Fitting a minibinder to a TM2 domain-containing protein

How does a binder grip a surface with few polar side chains to pair with? This site, on a TM2 domain-containing protein from unclassified Bacteroidales, consists of helices and loops rich in leucine, isoleucine and aromatic residues. The starting minibinder has 88 residues and meets it with three helices. Every structure and binding outcome here is computed, not measured.

Target sequence: MRPELVQSFIMRYGECFDSATVIDVQNKISELDDSKFGILMTMNLQKPTIMLLIAILLGWERFFLDDIALGVIKVLTCYGIGIWWLVDIFTVTQRTYRHNYEKFNETLMFCR

Starting binder: SPYKKMLKFHKDVMDFHIDLFKKIGGDFGKKMVEIMVDFHKAALKIAKEEIEKMKDELDEDELAFLEAIYAHAKEILKDLEEALKELN

Predicted complex (target, then binder):
């Protein structure tokens, strides 16, 4: 893929991946044909900073990260009396990176 | 808007938990509401600082969404403080 398309992808989605994963993503999309750019740019990834605020204010970030079963259990246990909520605040950024990388790999399967 | 429906459902869930702790009552019910109050106070303070730091980096829709969530959490805190007064 042309460097300017790779750069545009990274400008849009770079914050959605941790620094080591961004490098892997960049290498993988660089091997793709330019015709796959449109498909890649349709991804709905979650911004870690927005997920952090959802985790802090609502505690419902698991539903945005497709972790529905644990999200339901968390709510039904009254957020583990705050302990589960606190753990989730400290883990949400990494969980968001993992979610986004999984979505990228799913999208990449349609690009190969 | 799909996020407005989500926030309404979140409020219904929070109202359920508040009513549950009011029905339980006693020292346990009161303590649980106190924890929820303290939680939301801290969360609102942190979130206000974070939204302010990032607001020039957000588009208009993203900022409106975060401000709606913030206002929603303020409403939840108000309901929790009212419930705590009823339990005292």
């Amino acid at each position: 893929m042309r460097p300017e398309l790779v750069q545009s992808f990274i400008m849009r989605y770079g914050e959605c991946f941790d620094s080591a994963t961004v490098i892997d993503v960049q290498n993988k999309i660089s091997e793709l044909d330019d015709s796959k750019f449109g498909i890649l740019m349709t991804m709905n990834l979650q911004k870690p900073t927005i997920m952090l605020l959802i985790a802090i204010l609502l505690g419902w970030e698991r539903f945005f990260l497709d972790d529905i079963a644990l999200g339901v259990i968390k709510v039904l246990t009254c957020y583990g009396i705050g302990i589960w909520w606190l753990v989730d605040i400290f883990t949400v950024t990494q969980r968001t990176y993992r979610h986004n990388y999984e979505k990228f790999n799913e999208t990449l399967m349609f690009c190969r | 808007s799909p996020y407005k429906k989500m926030l309404k459902f979140h409020k219904d869930v929070m109202d359920f938990h508040i009513d549950l702790f009011k029905k339980i009552g006693g020292d346990f019910g009161k303590k649980m509401v106190e924890i929820m109050v303290d939680f939301h106070k801290a969360a609102l303070k942190i979130a206000k600082e974070e939204i302010e730091k990032m607001k020039d980096e957000l588009d208009e829709d993203e900022l409106a969404f975060l401000e709606a969530i913030y206002a929603h959490a303020k409403e939840i805190l108000k309901d929790l403080e009212e419930a705590l007064k009823e339990l005292n």

Each variant makes substitutions in the baseline, the best binder so far. Target residues are always labelled as such; all others belong to the binder.

Q: Should I expect F39R with E62W to boost binding?

A: No, expect a steep decline. In the baseline, F39 on helix 2 rests against target W85, while E62 on helix 3 touches target I50 and forms a salt bridge with target K47. The variant cannot be placed reliably on the target. Putting charge into a nonpolar contact and removing an ion pair could both contribute.

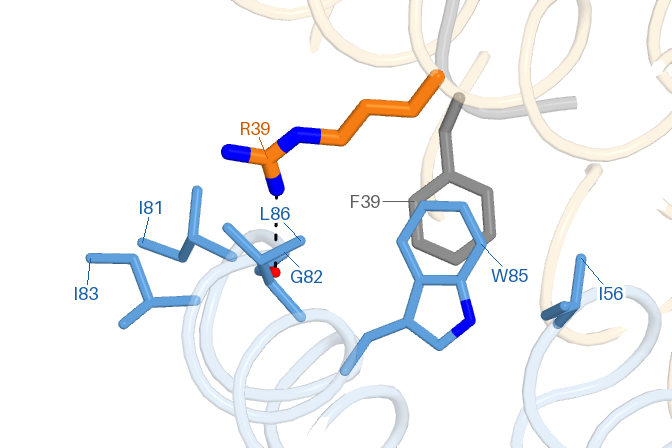
F39R near target I56 and W85, with the old side chain gray, the new one orange and target residues blue. Only one of the repeated predictions is pictured each time, with dashes for its possible hydrogen bonds; the text counts only contacts that most of the models share.

Q: What verdict would you give F9W with E62Q?

A: Unfavourable; predicted binding goes down sharply. F9 on helix 1 normally meets target W60, where a larger ring may not fit, and neutral glutamine cannot keep the salt bridge to target K47. No dependable complex emerges to distinguish these explanations.

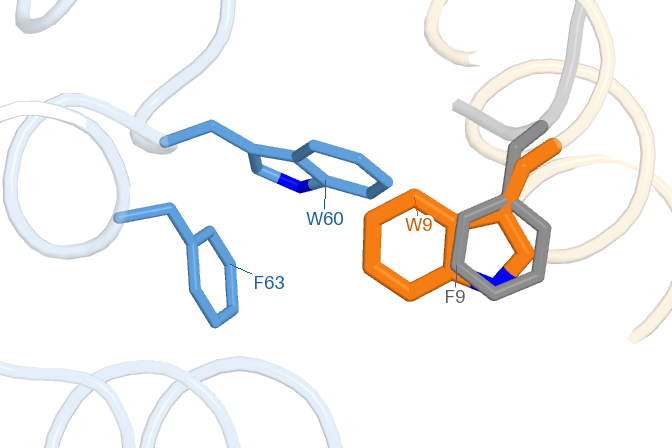
F9W beside target W60 and F63, with the variant laid onto the baseline pose.

Q: Does I35N with L58F weaken the predicted interaction?

A: No, the modelled interaction tightens. The binder's loop residue L58 has no lasting contact, whereas F58 reaches target T49, I50 and L53. I51 also gains target L53, and E57 makes a backbone hydrogen bond with target K47. Position 35 gives up a faint contact with target I81. The ring's added nonpolar coverage is the likelier cause, though it is not tested alone. Both substitutions enter the baseline.

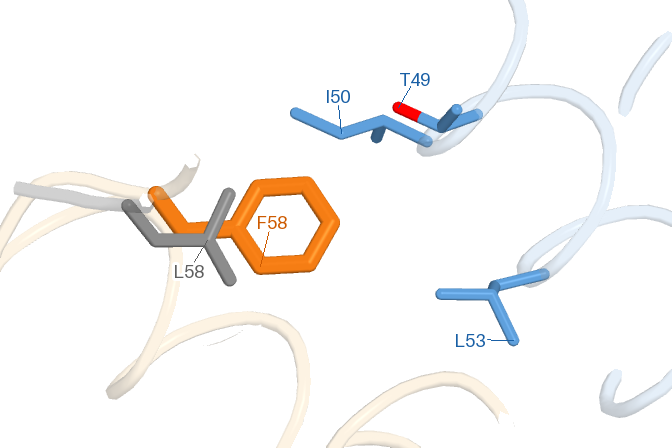
L58F with target T49, I50 and L53.

Q: Good or bad for binding: F58S with H72V?

A: Very bad, by prediction. Serine is too small and polar to replace the ring against target T49, I50 and L53, while H72 only grazes target L58. That points toward F58S, but the variant has no trustworthy pose, and H72V may contribute.

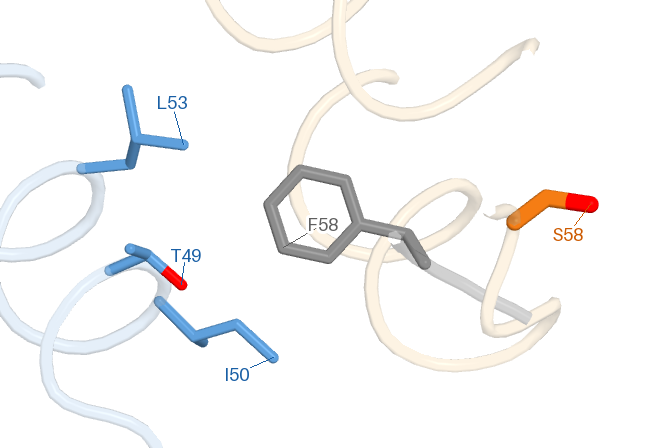
F58S near target T49, I50 and L53, with the variant overlaid on the baseline pose.

Q: Relative to the baseline, would F58N with I69M be expected to raise or lower binding?

A: Lower it greatly, most likely. N58 loses the ring's contacts, and M69 trades target I54 for target L53 while keeping target L57 and L58. The whole binder shifts: helix 1 finds new contacts with target I56, V75 and Y79, but M6 leaves target F64, and H10 and V13 leave target W60. The gains apparently fail to replace the original fit.

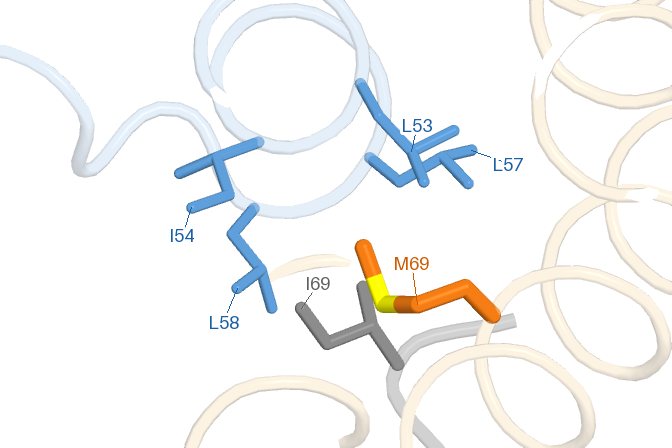
I69M among target L53, I54, L57 and L58.

Q: Should I expect F58Y with L66R to boost binding?

A: No, expect a large decline, with no reliable bound arrangement. F58 and L66 both lie against target L53 in the baseline. Tyrosine keeps the ring but adds a hydroxyl, and arginine brings a charge. Burying either group on this nonpolar patch could be costly.

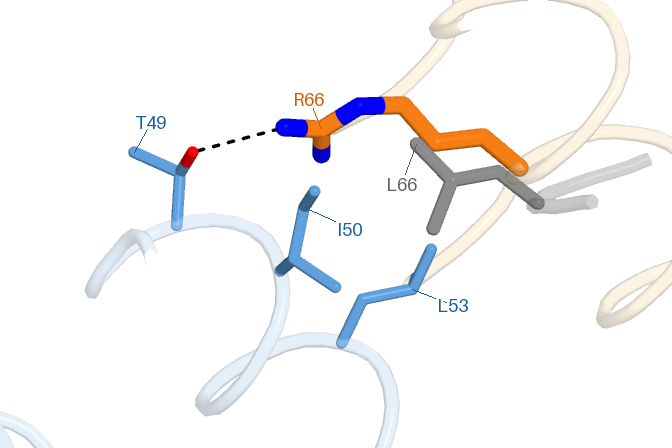
L66R near target T49, I50 and L53.

Q: What verdict would you give F21L with F58L?

A: Unfavourable; computed binding goes down. Position 21 loses target C78, and position 58 loses target T49, I50 and L53. Contacts from A43 to target I56, E57 to target K47 and Y70 to target L57 also disappear. Leucine is still hydrophobic, so reach or shape seems to matter at one or both sites.

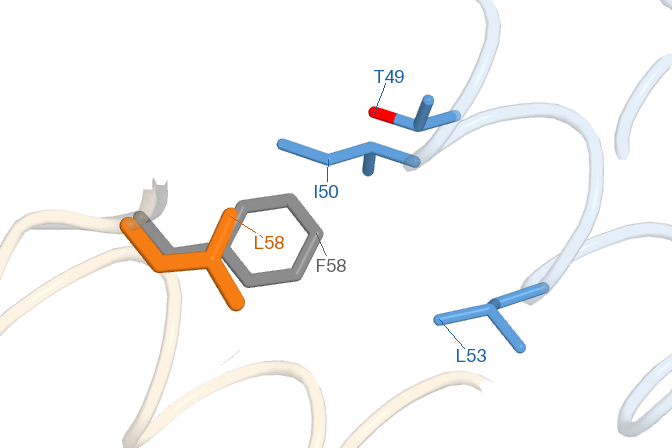
F58L with target T49, I50 and L53.

Q: Does F39L with E50Q weaken the predicted interaction?

A: No, the modelled interaction is essentially unaffected. L39 keeps target W85 and adds target G82, and A43 now meets target W85 too. Q50, like the glutamate, only brushes target L53. Position 39 appears not to need a ring, but the baseline stays as it is.

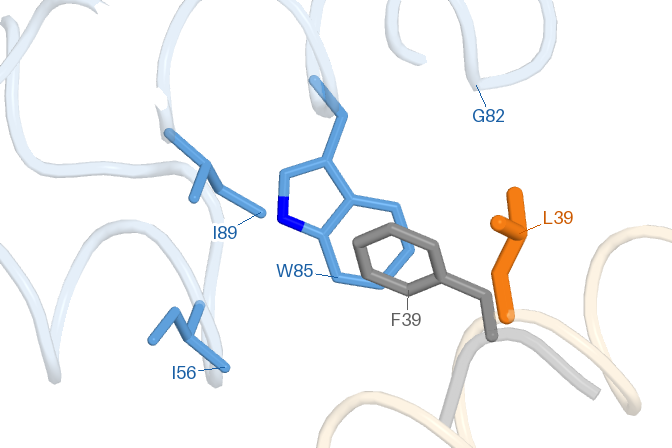
F39L near target I56, G82 and W85.

Q: Good or bad for binding: A47L with M54R?

A: Bad, with a large predicted loss. Small A47 sits against target L57, where leucine may crowd the helices, and arginine puts a charge where M54 meets target T49. The variant's placement is too uncertain to confirm either idea.

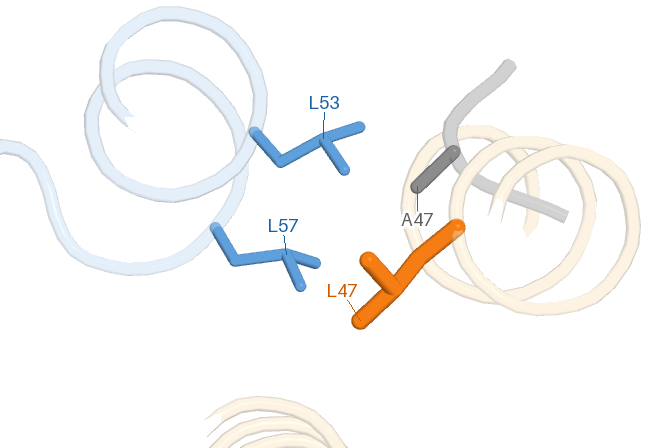
A47L beside target L53 and L57.

Q: Relative to the baseline, would F21S with I69W be expected to raise or lower binding?

A: Lower it substantially, most likely. Serine probably cannot cover target C78 as F21 does, and tryptophan may be too bulky for the place I69 occupies against target I54, L57 and L58. Both are inferences from the baseline, since the variant finds no convincing pose.

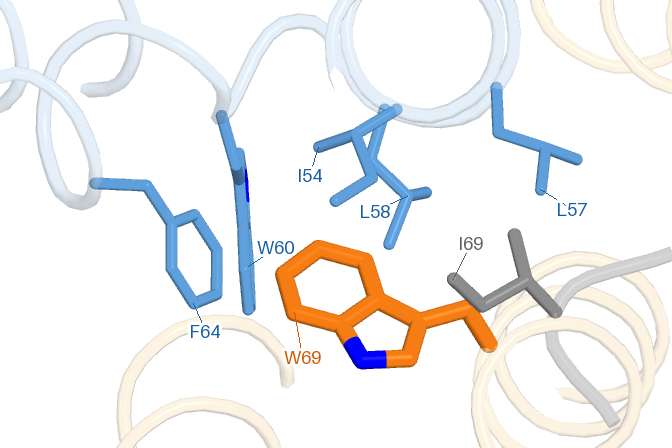
I69W among target I54, L57, L58, W60 and F64.

Q: Should I expect M14H with F39M to boost binding?

A: Yes, a large boost is likely. M39 retains target W85 and adds target G82, while A43 gains target W85 and L66 gains target I50. H14 only skims target Y79, which M14 contacted more fully. Flexible methionine may let helix 2 settle better, yet leucine at 39 makes similar contacts without a gain, so contacts alone do not explain the result or assign the credit. Both substitutions are carried forward.

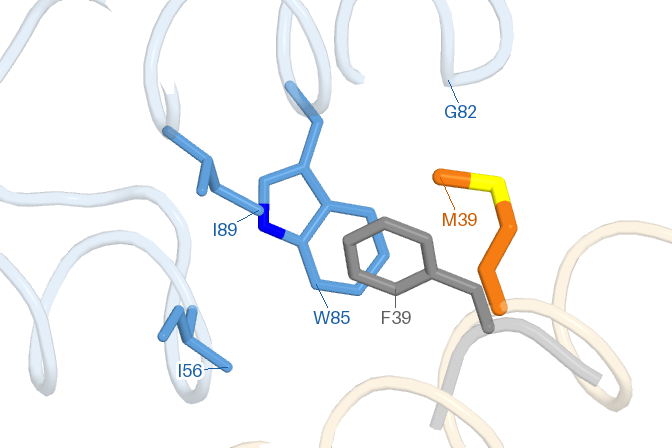
F39M near target I56, G82 and W85.

Q: What verdict would you give E50L with M54Y?

A: Favourable; predicted binding goes up. E50 hardly reaches target L53, whereas L50 lies against target L52 and L53. Y54 loses the methionine's contact with target T49 and finds no stable replacement. Exchanging a charge for a nonpolar side chain beside these leucines plausibly drives the gain, although the pair is not separated. Both join the baseline.

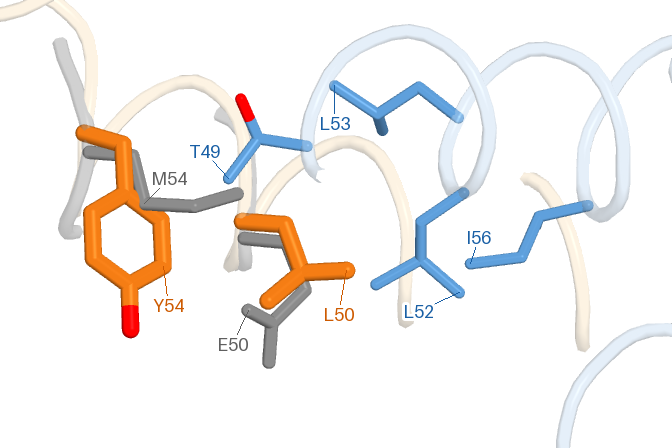
E50L and M54Y with target T49, L52, L53 and I56.

Q: Does L7R with E62D weaken the predicted interaction?

A: Yes, it weakens the modelled interaction. R7 loses the leucine's contact with target L58. The shorter D62 keeps the salt bridge to target K47 and the contact with target I50, but no longer lies along the lysine. D59 adds its own salt bridge to target K47, which suggests that extra ion pairing does not make up for the lost packing.

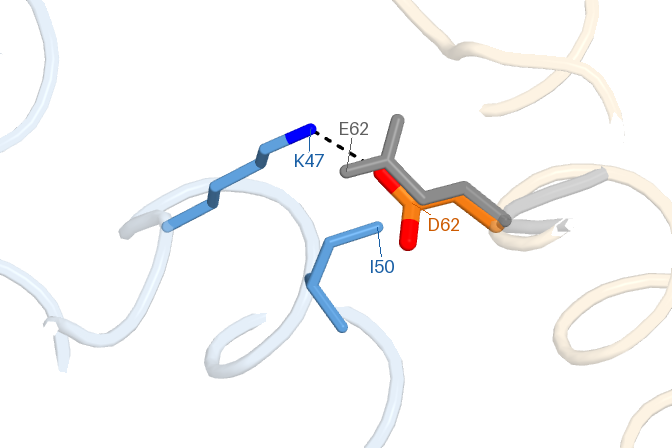
E62D beside target K47 and I50.

Q: Good or bad for binding: H17F with A47G?

A: Neither good nor bad, as computed. F17 gives up the histidine's hydrogen bond to the backbone of target V75, keeps target C78 and adds target L76. A47's contact with target L57 fades to glancing ones between G47 and target L53, I56 and L57. Gains and losses may cancel, and neither substitution is kept.

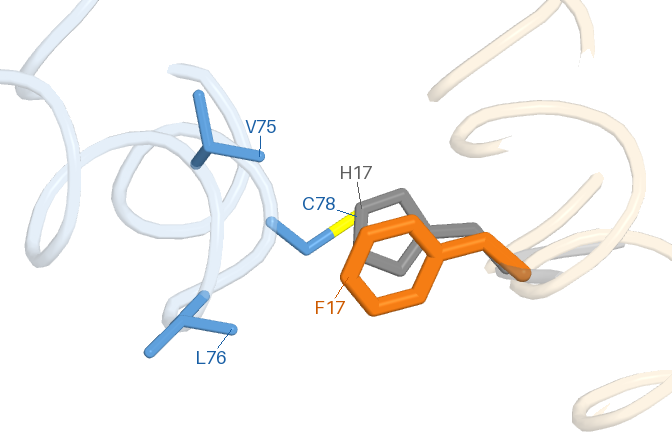
H17F with target V75, L76 and C78.

Q: Relative to the baseline, would L7Y with F58H be expected to raise or lower binding?

A: Lower it sharply, most likely, and no well-defined complex results. In the baseline, L7 meets target L58, and F58 covers target T49 and I50. Tyrosine may crowd the first site, while histidine, though aromatic, may be too small and polar for the second.

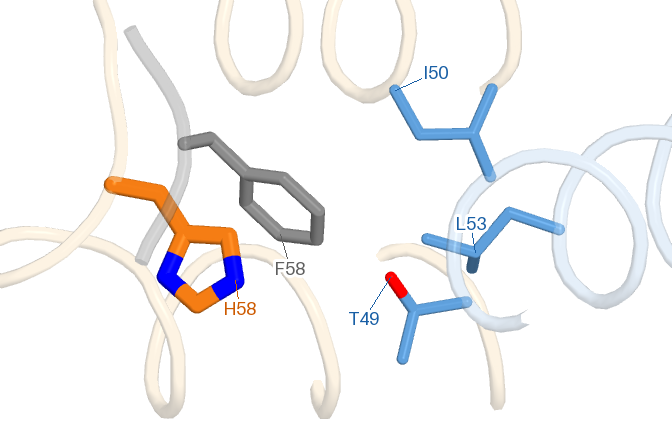
F58H near target T49, I50 and L53, with the variant superimposed on the baseline pose.

Q: Should I expect D12G with H17F to boost binding?

A: No, expect no real change. Position 12 has no persistent target contact before or after. F17 again loses the hydrogen bond, this time resting on target V75, L76 and C78, and A43 slips off target W85. Nonpolar contact at 17 seems able to stand in for the polar bond. The baseline is retained.

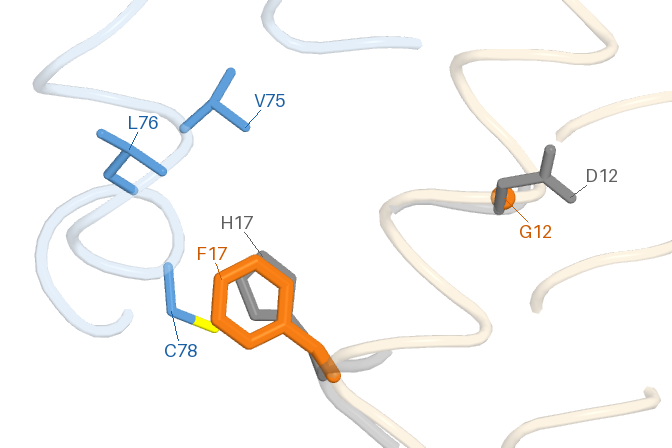
H17F and D12G, shown with target V75, L76 and C78.

Q: What verdict would you give E57D with H72E?

A: Neutral; predicted binding is flat. E57 now sits near target E15, another negative charge, whereas D57 makes a backbone hydrogen bond with target K47. Position 72 has only marginal contact with target L58 either way. The apparently better pairing at 57 brings no net benefit, which the contacts do not explain, and the pair is set aside.

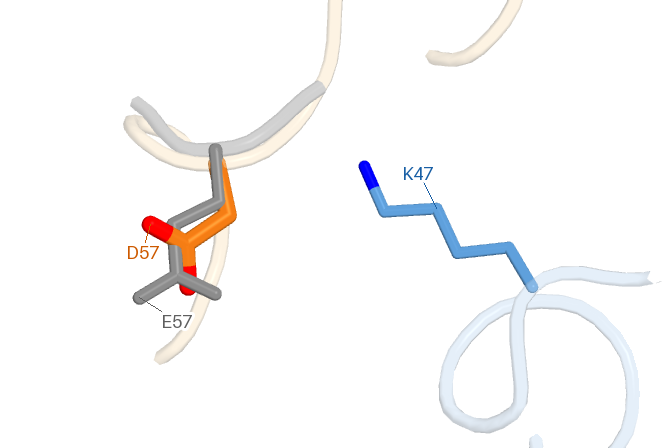
E57D beside target K47.

Q: Does M6F with F9L weaken the predicted interaction?

A: No, the computed interaction is about the same. F6 keeps the methionine's contacts with target W60 and F64 and adds target L58, while L9 still meets target W60. This patch seems to accept more than one arrangement of sizeable nonpolar side chains. The baseline is unchanged.

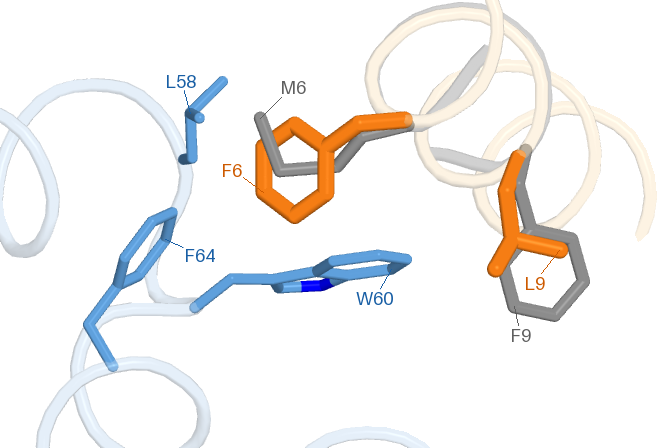
M6F and F9L with target L58, W60 and F64.

The best design overall carries M14H, I35N, F39M, E50L, M54Y and L58F. It is predicted to bind far better than the starting binder, and its interface is modelled with confidence.

Final binder: SPYKKMLKFHKDVHDFHIDLFKKIGGDFGKKMVENMVDMHKAALKIAKELIEKYKDEFDEDELAFLEAIYAHAKEILKDLEEALKELN

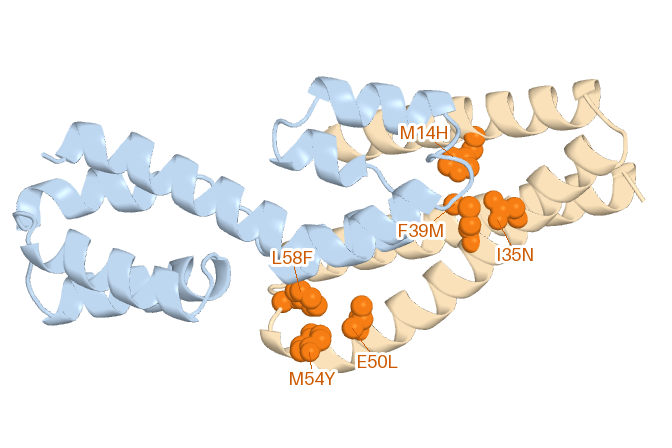
The whole final complex, with the target pale blue, the binder pale orange and side chains that differ from the start as orange spheres.

The predictions favour broad nonpolar coverage of the target's stretch from T49 to L58. That means phenylalanine at binder position 58, leucine at 50, a small residue at 47, and support from I51, F65, L66, I69 and Y70. Every variant that replaces F58 fares worse, although each also carries another substitution. Against target W85, the best design uses M39, introduced together with H14. Against target L58, W60 and F64, the models favour L7 and sizeable nonpolar side chains at 6 and 9, while F21, M32 and M36 cover the target loop at C78 and I81.

A few polar contacts complete the modelled interface. E62 pairs with target K47, and H10, H17 and N35 form hydrogen bonds to the target backbone at L58, V75 and I81 respectively, though phenylalanine is also tolerated at 17. With the caution that all substitutions come in pairs, the predictions favour keeping glutamate at 62 and avoiding arginine at 7, 39, 54 and 66, extra bulk at 7, 9, 47 and 69, and smaller or more polar replacements for F21 and F58.